Editing a nanobody against a Bacteroidota esterase

Target esterase: MLLCALLSGLFFYHKGAQRKSQRHSKEINLDMSFTAKYTVGIGDINYGGHLGNDKALIIFHDARIQFLNNFGLTELNIGESKGIIMVDAQIKYLGQVSLHDELEVDINIEVENTKKFVVNYLVKNAKTHKDVISGTTGMLCFDYTDQKVKQLPETFVNLFE

Starting nanobody: QVQLVESGGGLVQPGGSLRLSCAASGSNYIVLGSGWYRQAPGKQRELVAHIRWNGKIRYADSVKGRFTISRDNAKNTVYLQMNSLKPEDTAVYYCNEIYRNLDPGIPPGDGLGDSWGQGTQVTVSS

Predicted complex (target, then binder):
Amino acid sequence: MLLCALLSGLFFYHKGAQRKSQRHSKEINLDMSFTAKYTVGIGDINYGGHLGNDKALIIFHDARIQFLNNFGLTELNIGESKGIIMVDAQIKYLGQVSLHDELEVDINIEVENTKKFVVNYLVKNAKTHKDVISGTTGMLCFDYTDQKVKQLPETFVNLFE
Amino acid sequence: QVQLVESGGGLVQPGGSLRLSCAASGSNYIVLGSGWYRQAPGKQRELVAHIRWNGKIRYADSVKGRFTISRDNAKNTVYLQMNSLKPEDTAVYYCNEIYRNLDPGIPPGDGLGDSWGQGTQVTVSS
């Protein structure tokens, strides 16, 4: 039953008819609904002992995959066999990240138009609770089979708009 | 494999009230969103109300203040309370649920599904 991790919402899981604990996972802000975890590894650290500048996008990407998977989605299929591509990114470095830090990445989605959404990331040190990275990625709905930008699936819009 | 059954439709006079129910059944899924849509003859289906996994509710402008969506998680049932009904509310009302499919063997990326009920007629007429 750990697959009931979407416990901050109003919806009741209908699995197996067991009495579920009314104590769901930690309450998630209604506008900030998902937190991914990331452990800083040696491959993330540059010569100077700090997080490499390019590694913020890797952290965002890992968190985005965790987010999508939590809803049964992938970057190749967000519904109707339509995928996504990243078309822009913004990164702000707010604090130091060190080897073996445990990071929490808060994700929220903003649907911008019928074809595009933005993922917002806030990365915190899990131990100190300080913000260390924030940023965005712009994502377009993209059909890899005909290589064309497409309208977002209606189900995706209904879940995240 | 989520099956939805609507009930509560019928004939009502203008100014009256109806309560629609949508009971969901099935196993191995998580509800991500529930909603009511309607379709009048010759018109496209339109959203009436939607409640999603984080509790956010949306209403069509034409029904705000008159209709209320709610969900009883213990009964796995979503409701639409319709008050102050008008002739323009006449339509077939459909329940929709968006869910994450938890069945073993579902390929990655195919885990998001939705289901529709059969529809229930609401007629507002003097």

The site centres on the target's helical residues Phe67, Phe71, Leu159 and Phe160. Beside this hydrophobic patch lie its polar Asn70, Thr155 and Asn158 and a loop carrying Gly72, Leu73 and Asn77. Numbering runs sequentially along each chain, without an antibody scheme.

The structures and binding effects here are a model's predictions, plausible perhaps, but never measured. Each variant is made from, and compared with, the best design so far, called the parent sequence.

1. Together, G55M, D110N and L112G are predicted to impair binding severely. In the parent, binder Leu112 rests against target Leu73 and Leu159, binder Asp110 hydrogen-bonds to target Asn77, and binder Gly55 is peripheral. Losing the leucine side chain could be costly, but the variant cannot be placed reliably and no single edit can be blamed.

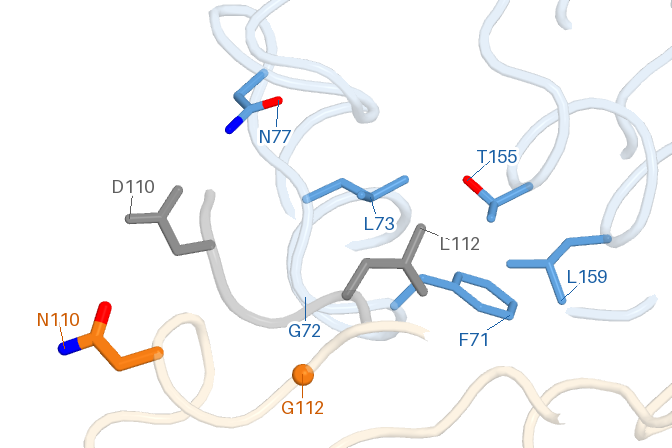
L112G and D110N on the parent's pose near target Leu73, Asn77 and Leu159, with old side chains gray, new ones orange and target residues blue. The close-ups each come from a single predicted structure, whose polar contacts are dashed; only those that persist from model to model count as bonds in the text.

2. The L112P variant is predicted to bind more weakly. Proline keeps this CDR3 position against target Leu73 but loses target Leu159. The binder shifts and adds hydrogen bonds to target Glu154 and Asn77, which apparently do not replace leucine's hydrophobic reach.

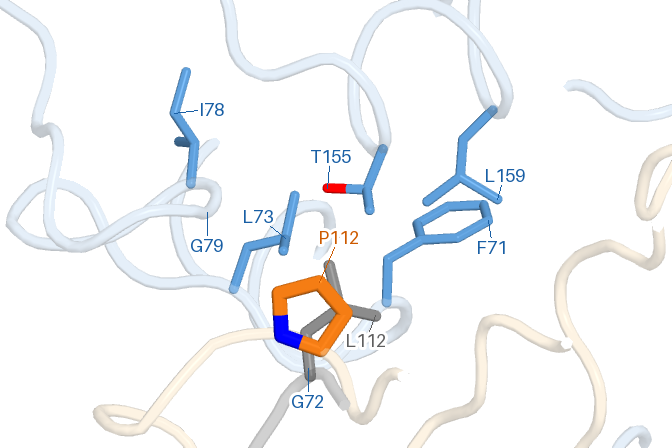
L112P beside target Phe71, Leu73 and Leu159.

3. With W53M, N54I and L112K, the nanobody is expected to be a much weaker binder. Its Trp53 in CDR2 had packed against target Phe11, Phe71 and Phe160, while its Asn54 made little contact. No dependable pose emerges; removing an aromatic ring and placing a charge near target Leu73 and Leu159 may both hurt.

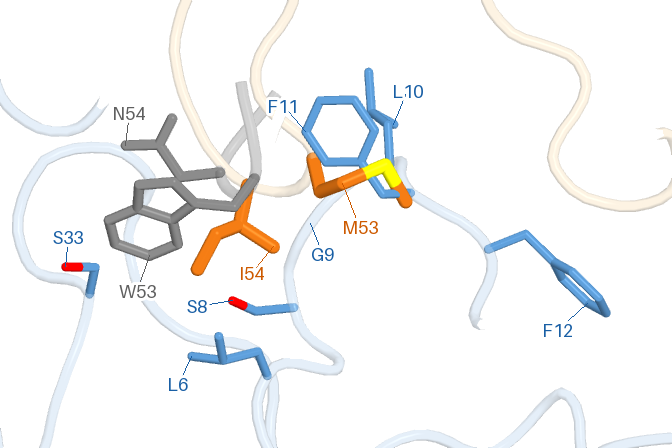
W53M and N54I overlaid on the parent's pose near target Gly9, Leu10 and Phe11.

4. Y29F, N54L and D110G are predicted to impair binding greatly. Binder Tyr29 had contacted target His14, and binder Asn54 had grazed target Gly9 and Leu30. Glycine at 110 removes the side chain bonded to target Asn77 and may loosen CDR3, but the uncertain pose leaves the cause open.

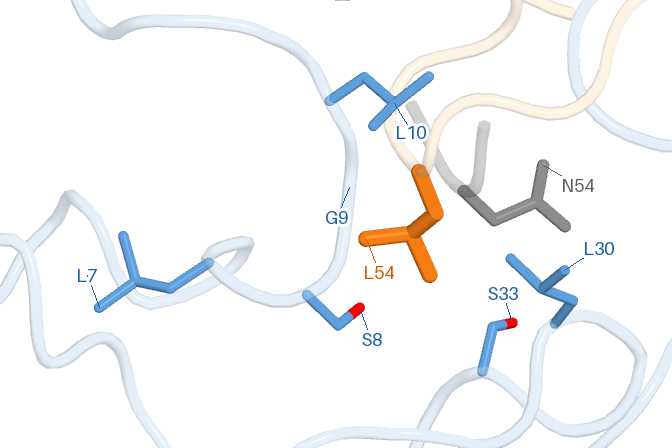
N54L on the parent's pose near target Gly9 and Leu30.

5. G113F is predicted to improve binding. The CDR3 glycine had no lasting contact, and phenylalanine only brushes target Thr155. As the pose shifts, the backbone of binder Pro108 bonds to target Asn77, while binder Arg52 loses target Phe160 and binder Arg58 loses its salt bridge to target Glu161. These contacts do not clearly explain the gain, though replacing glycine may steady the loop. G113F enters the parent sequence.

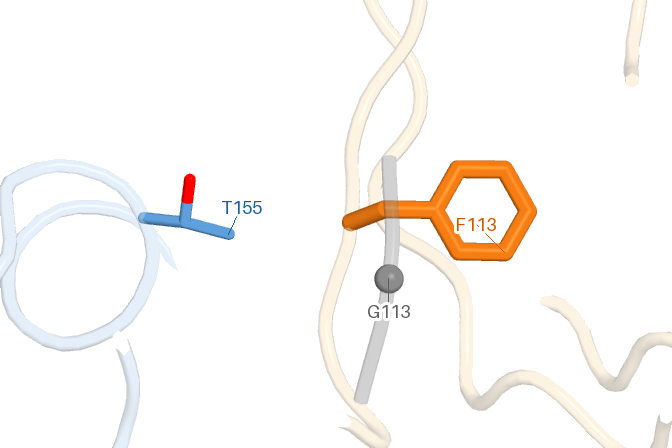
G113F beside target Thr155.

6. The L32P variant is predicted to bind far more weakly. Like leucine, this CDR1 proline contacts target Phe71 and Leu159. The shifted binder gains hydrogen bonds to the backbone of target Gly72 and Asn158, but its Pro108 loses target Asn77. The contacts hardly account for so large a penalty; backbone strain is one possibility.

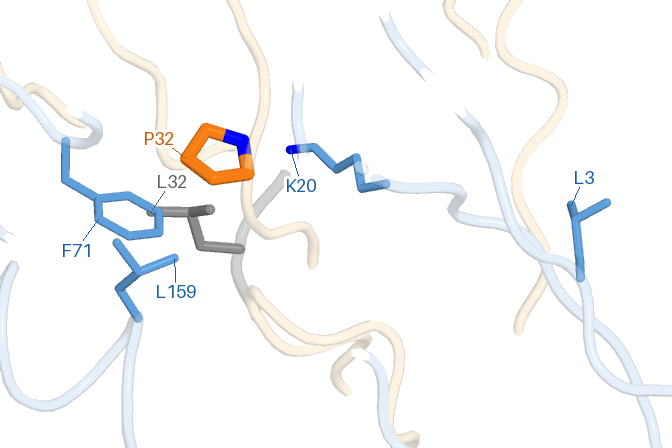
L32P with target Phe71 and Leu159.

7. L32M is expected to give a weaker binder. Methionine also retains target Phe71 and Leu159, and the shifted pose adds contacts with target Tyr13, Leu30 and Asn158. Nothing here explains the loss, so added contacts alone are a poor guide.

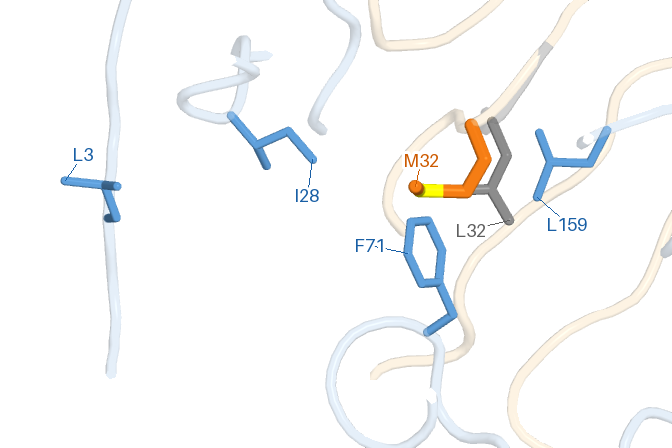
L32M with target Phe71 and Leu159.

8. Combining Y29L, G109D and F113W is predicted to impair binding sharply. Binder Tyr29 has no stable contact in the parent, and its Phe113 very little. Binder Gly109 skirts the target loop from Gly72 to Gly79, where aspartate might be crowded, but there is no reliable pose to confirm this.

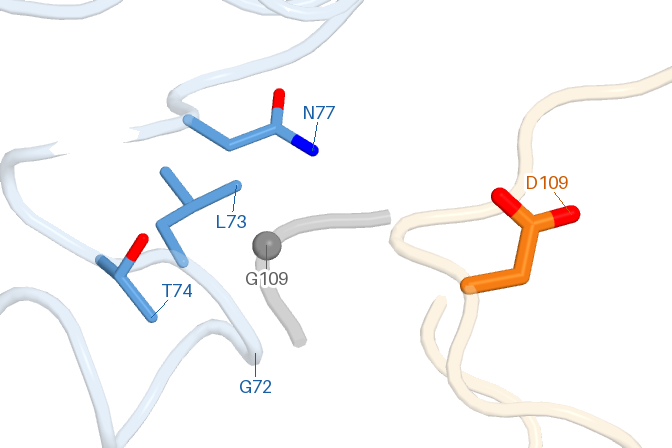
G109D on the parent's pose beside target Gly72, Leu73, Thr74 and Asn77.

9. With L112W, the nanobody is predicted to bind much more weakly. Leucine had fitted among target Leu73, Thr155 and Leu159, whereas the variant finds no convincing placement. Alongside the proline result, this suggests a space suited to leucine's size and shape, where hydrophobicity alone is insufficient.

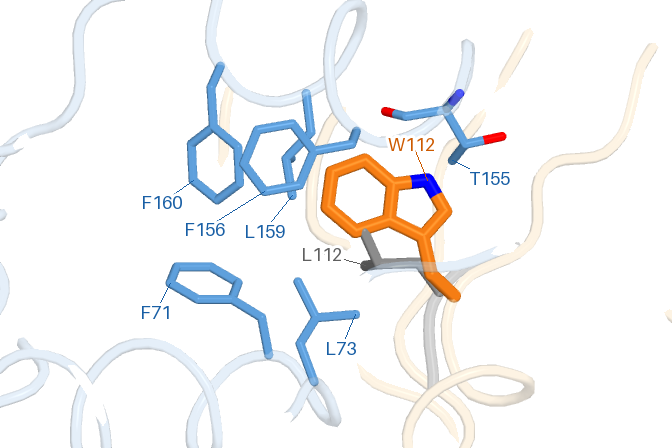
L112W on the parent's pose among target Leu73, Thr155 and Leu159.

10. S27Q, I30F and S34L are expected to make a far weaker binder. Of these CDR1 residues, only Ile30 had steady partners, target Leu3 and Phe11. Each edit adds bulk and might distort the loop, although the variant's position is too uncertain to tell.

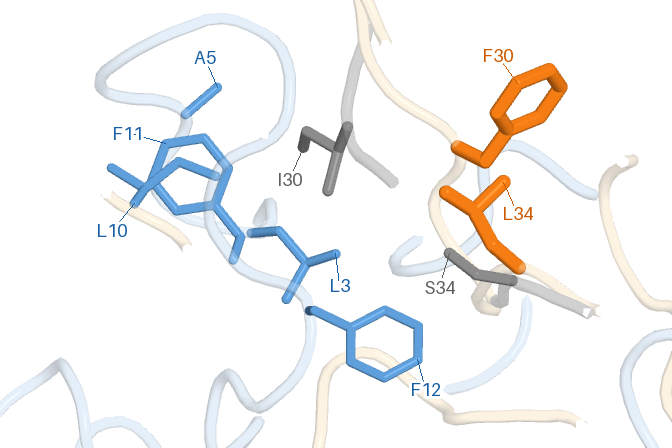
I30F and S34L on the parent's pose near target Leu3 and Phe11.

11. V31R, W53K and I98L are predicted to impair binding heavily. Binder Trp53 had nestled among target Phe34, Phe67, Phe71, Leu159 and Phe160; in a different pose, lysine merely grazes target Asp31 and Met32. Binder position 31 loses its faint contacts, and position 98 keeps target Leu159 while trading Asn158 for Thr155. Lost aromatic packing is a likely cause, though not isolated.

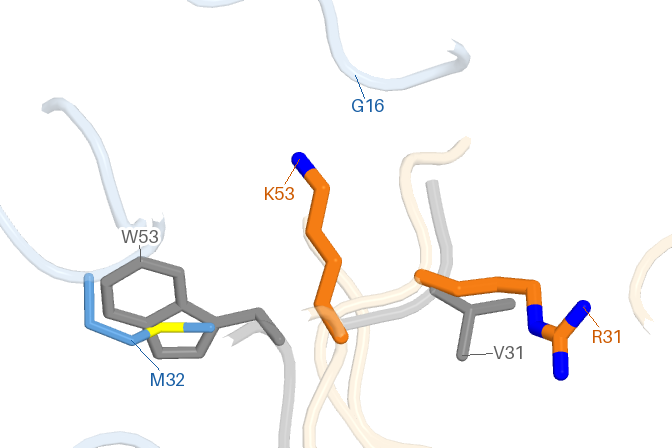
W53K and V31R near target Gly16 and Met32, with the parent laid onto the new pose.

12. The variant carrying I30R, L32P and R100V is predicted to bind more tightly. In a shifted pose, binder position 30 leaves target Leu3 and Phe11 to lie against Met32 and hydrogen-bond to the backbone of Asp31. Binder Pro32 contacts target Met32 as well as Phe71 and Leu159. Binder Val100 keeps target Phe71 but gives up arginine's contacts with Asn69, Asn70 and Gly72. Proline was harmful alone, so its effect seems to depend on the accompanying edits. All three carry forward.

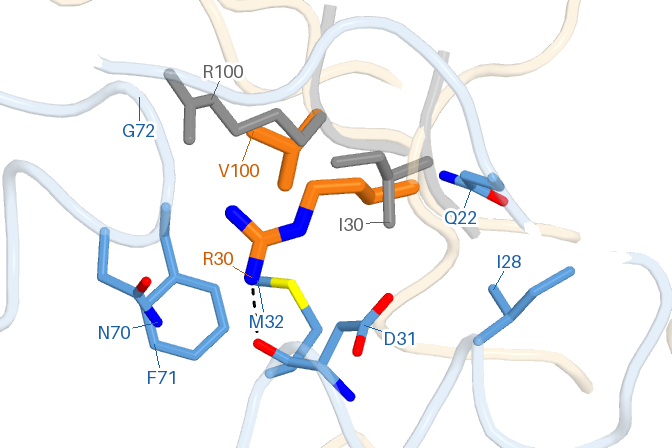
I30R and R100V near target Asp31, Met32 and Phe71, with the parent laid onto the new pose.

13. K56N, G111R and D114Q are expected to give a stronger binder. Where binder Asp114 only skimmed target Thr155 and Asn158, glutamine hydrogen-bonds to them, plausibly because its longer amide can both donate and accept. Binder Arg111 keeps the backbone bond to target Gly72 and adds packing there, while position 56 still lacks a steady partner. With the shift, binder Arg30 exchanges target Asp31 for Asn70. All three edits join the parent sequence.

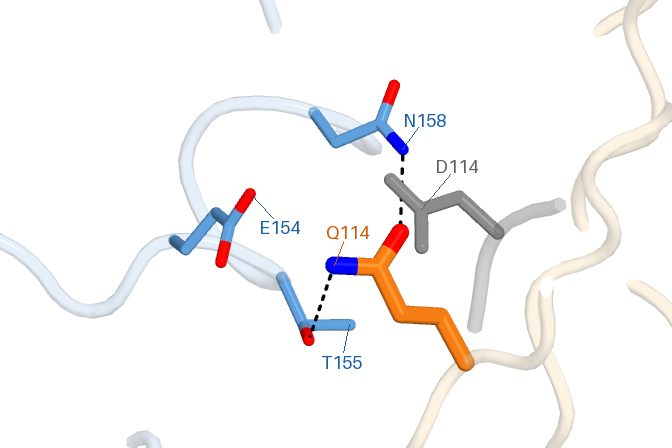
D114Q beside target Glu154, Thr155 and Asn158.

14. Q114T is predicted to impair binding. Threonine loses glutamine's hydrogen bonds to target Thr155 and Asn158 and scarcely reaches either residue. This single edit supports the idea that length matters here as well as polarity.

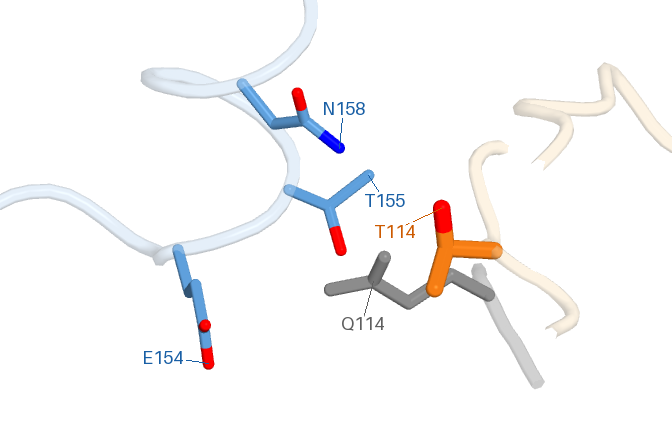
Q114T beside target Glu154, Thr155 and Asn158.

15. With V31I, N96Y and Q114T, the variant is predicted to bind far more weakly. Binder Ile31 loosens valine's contact with target Leu30, and binder Thr114 keeps a bond to target Thr155. Target Asn158 loses its hydrogen bonds to binder positions 96 and 114 and, as the pose shifts, to binder Tyr37 and Arg52. Disruption of that network probably contributes.

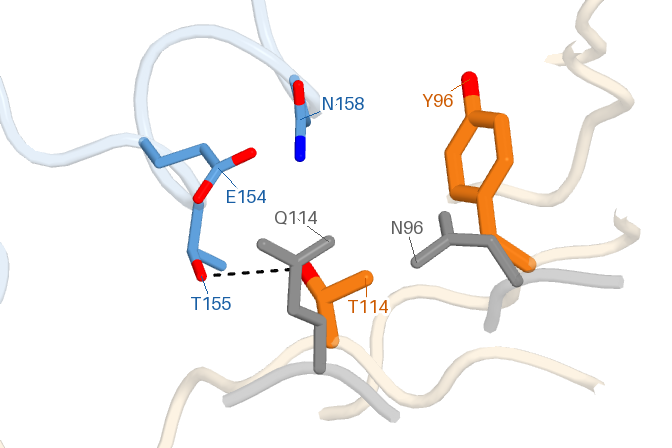
Q114T and N96Y near target Thr155 and Asn158.

16. S34D, G55K and F113P are expected to yield a much weaker binder. None of the replaced residues had more than glancing contact, and the variant has no trustworthy pose. New charges or a proline constraint in CDR3 could be responsible, but the contacts cannot say.

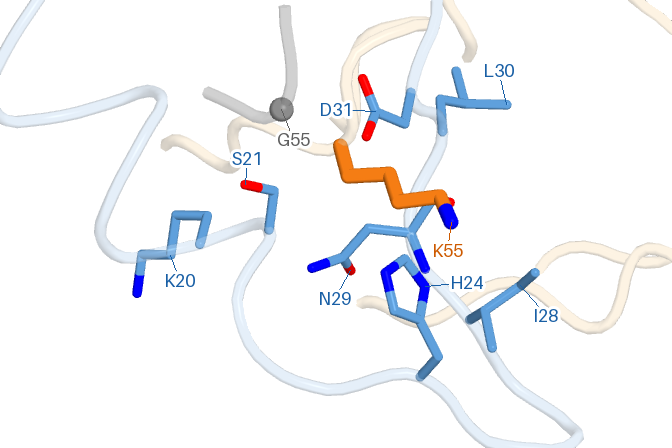
G55K on the parent's pose near target Asn29, Leu30 and Asp31.

The best design is variant 13, which is predicted to bind far more tightly than the starting nanobody. It carries I30R, L32P, K56N, R100V, G111R, G113F and D114Q.

Final nanobody: QVQLVESGGGLVQPGGSLRLSCAASGSNYRVPGSGWYRQAPGKQRELVAHIRWNGNIRYADSVKGRFTISRDNAKNTVYLQMNSLKPEDTAVYYCNEIYVNLDPGIPPGDRLFQSWGQGTQVTVSS

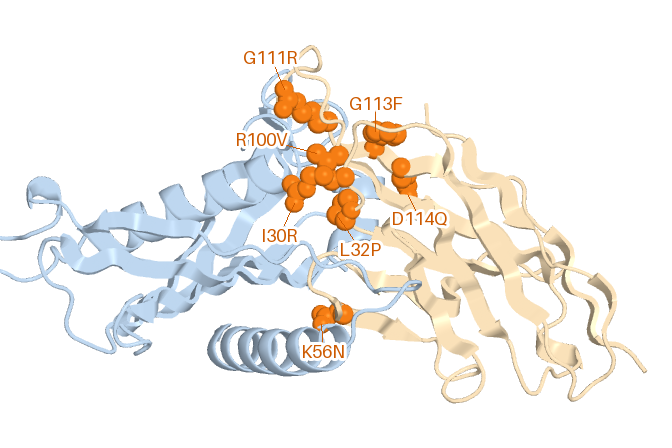
The final complex, with the target pale blue, the binder pale orange and side chains that differ from the start as orange spheres.

The predictions favor a binder that covers the target's hydrophobic patch with well-fitted side chains. Binder Trp53 supplies a large aromatic surface for target Met32, Phe67, Phe71, Leu159 and Phe160, supported by binder Pro32, Ile98 and Val100. At binder position 112, leucine spans target Leu73, Thr155 and Leu159 and is preferred to proline or tryptophan.

Around that patch, they favor hydrogen-bond partners with enough reach. Binder Tyr37, Arg52, Asn96 and Gln114 surround target Asn158, binder Arg30 meets target Asn70, and binder residues 109 to 111 hold target Gly72 and Asn77, largely through their backbone. Phenylalanine is preferred to glycine at binder position 113 despite making little contact.

The predictions argue against resizing binder Leu112, shortening its Gln114 or introducing proline or methionine alone at position 32. Less directly, since the evidence comes from combined edits, they also discourage replacing binder Trp53 or disturbing the partners of target Asn158.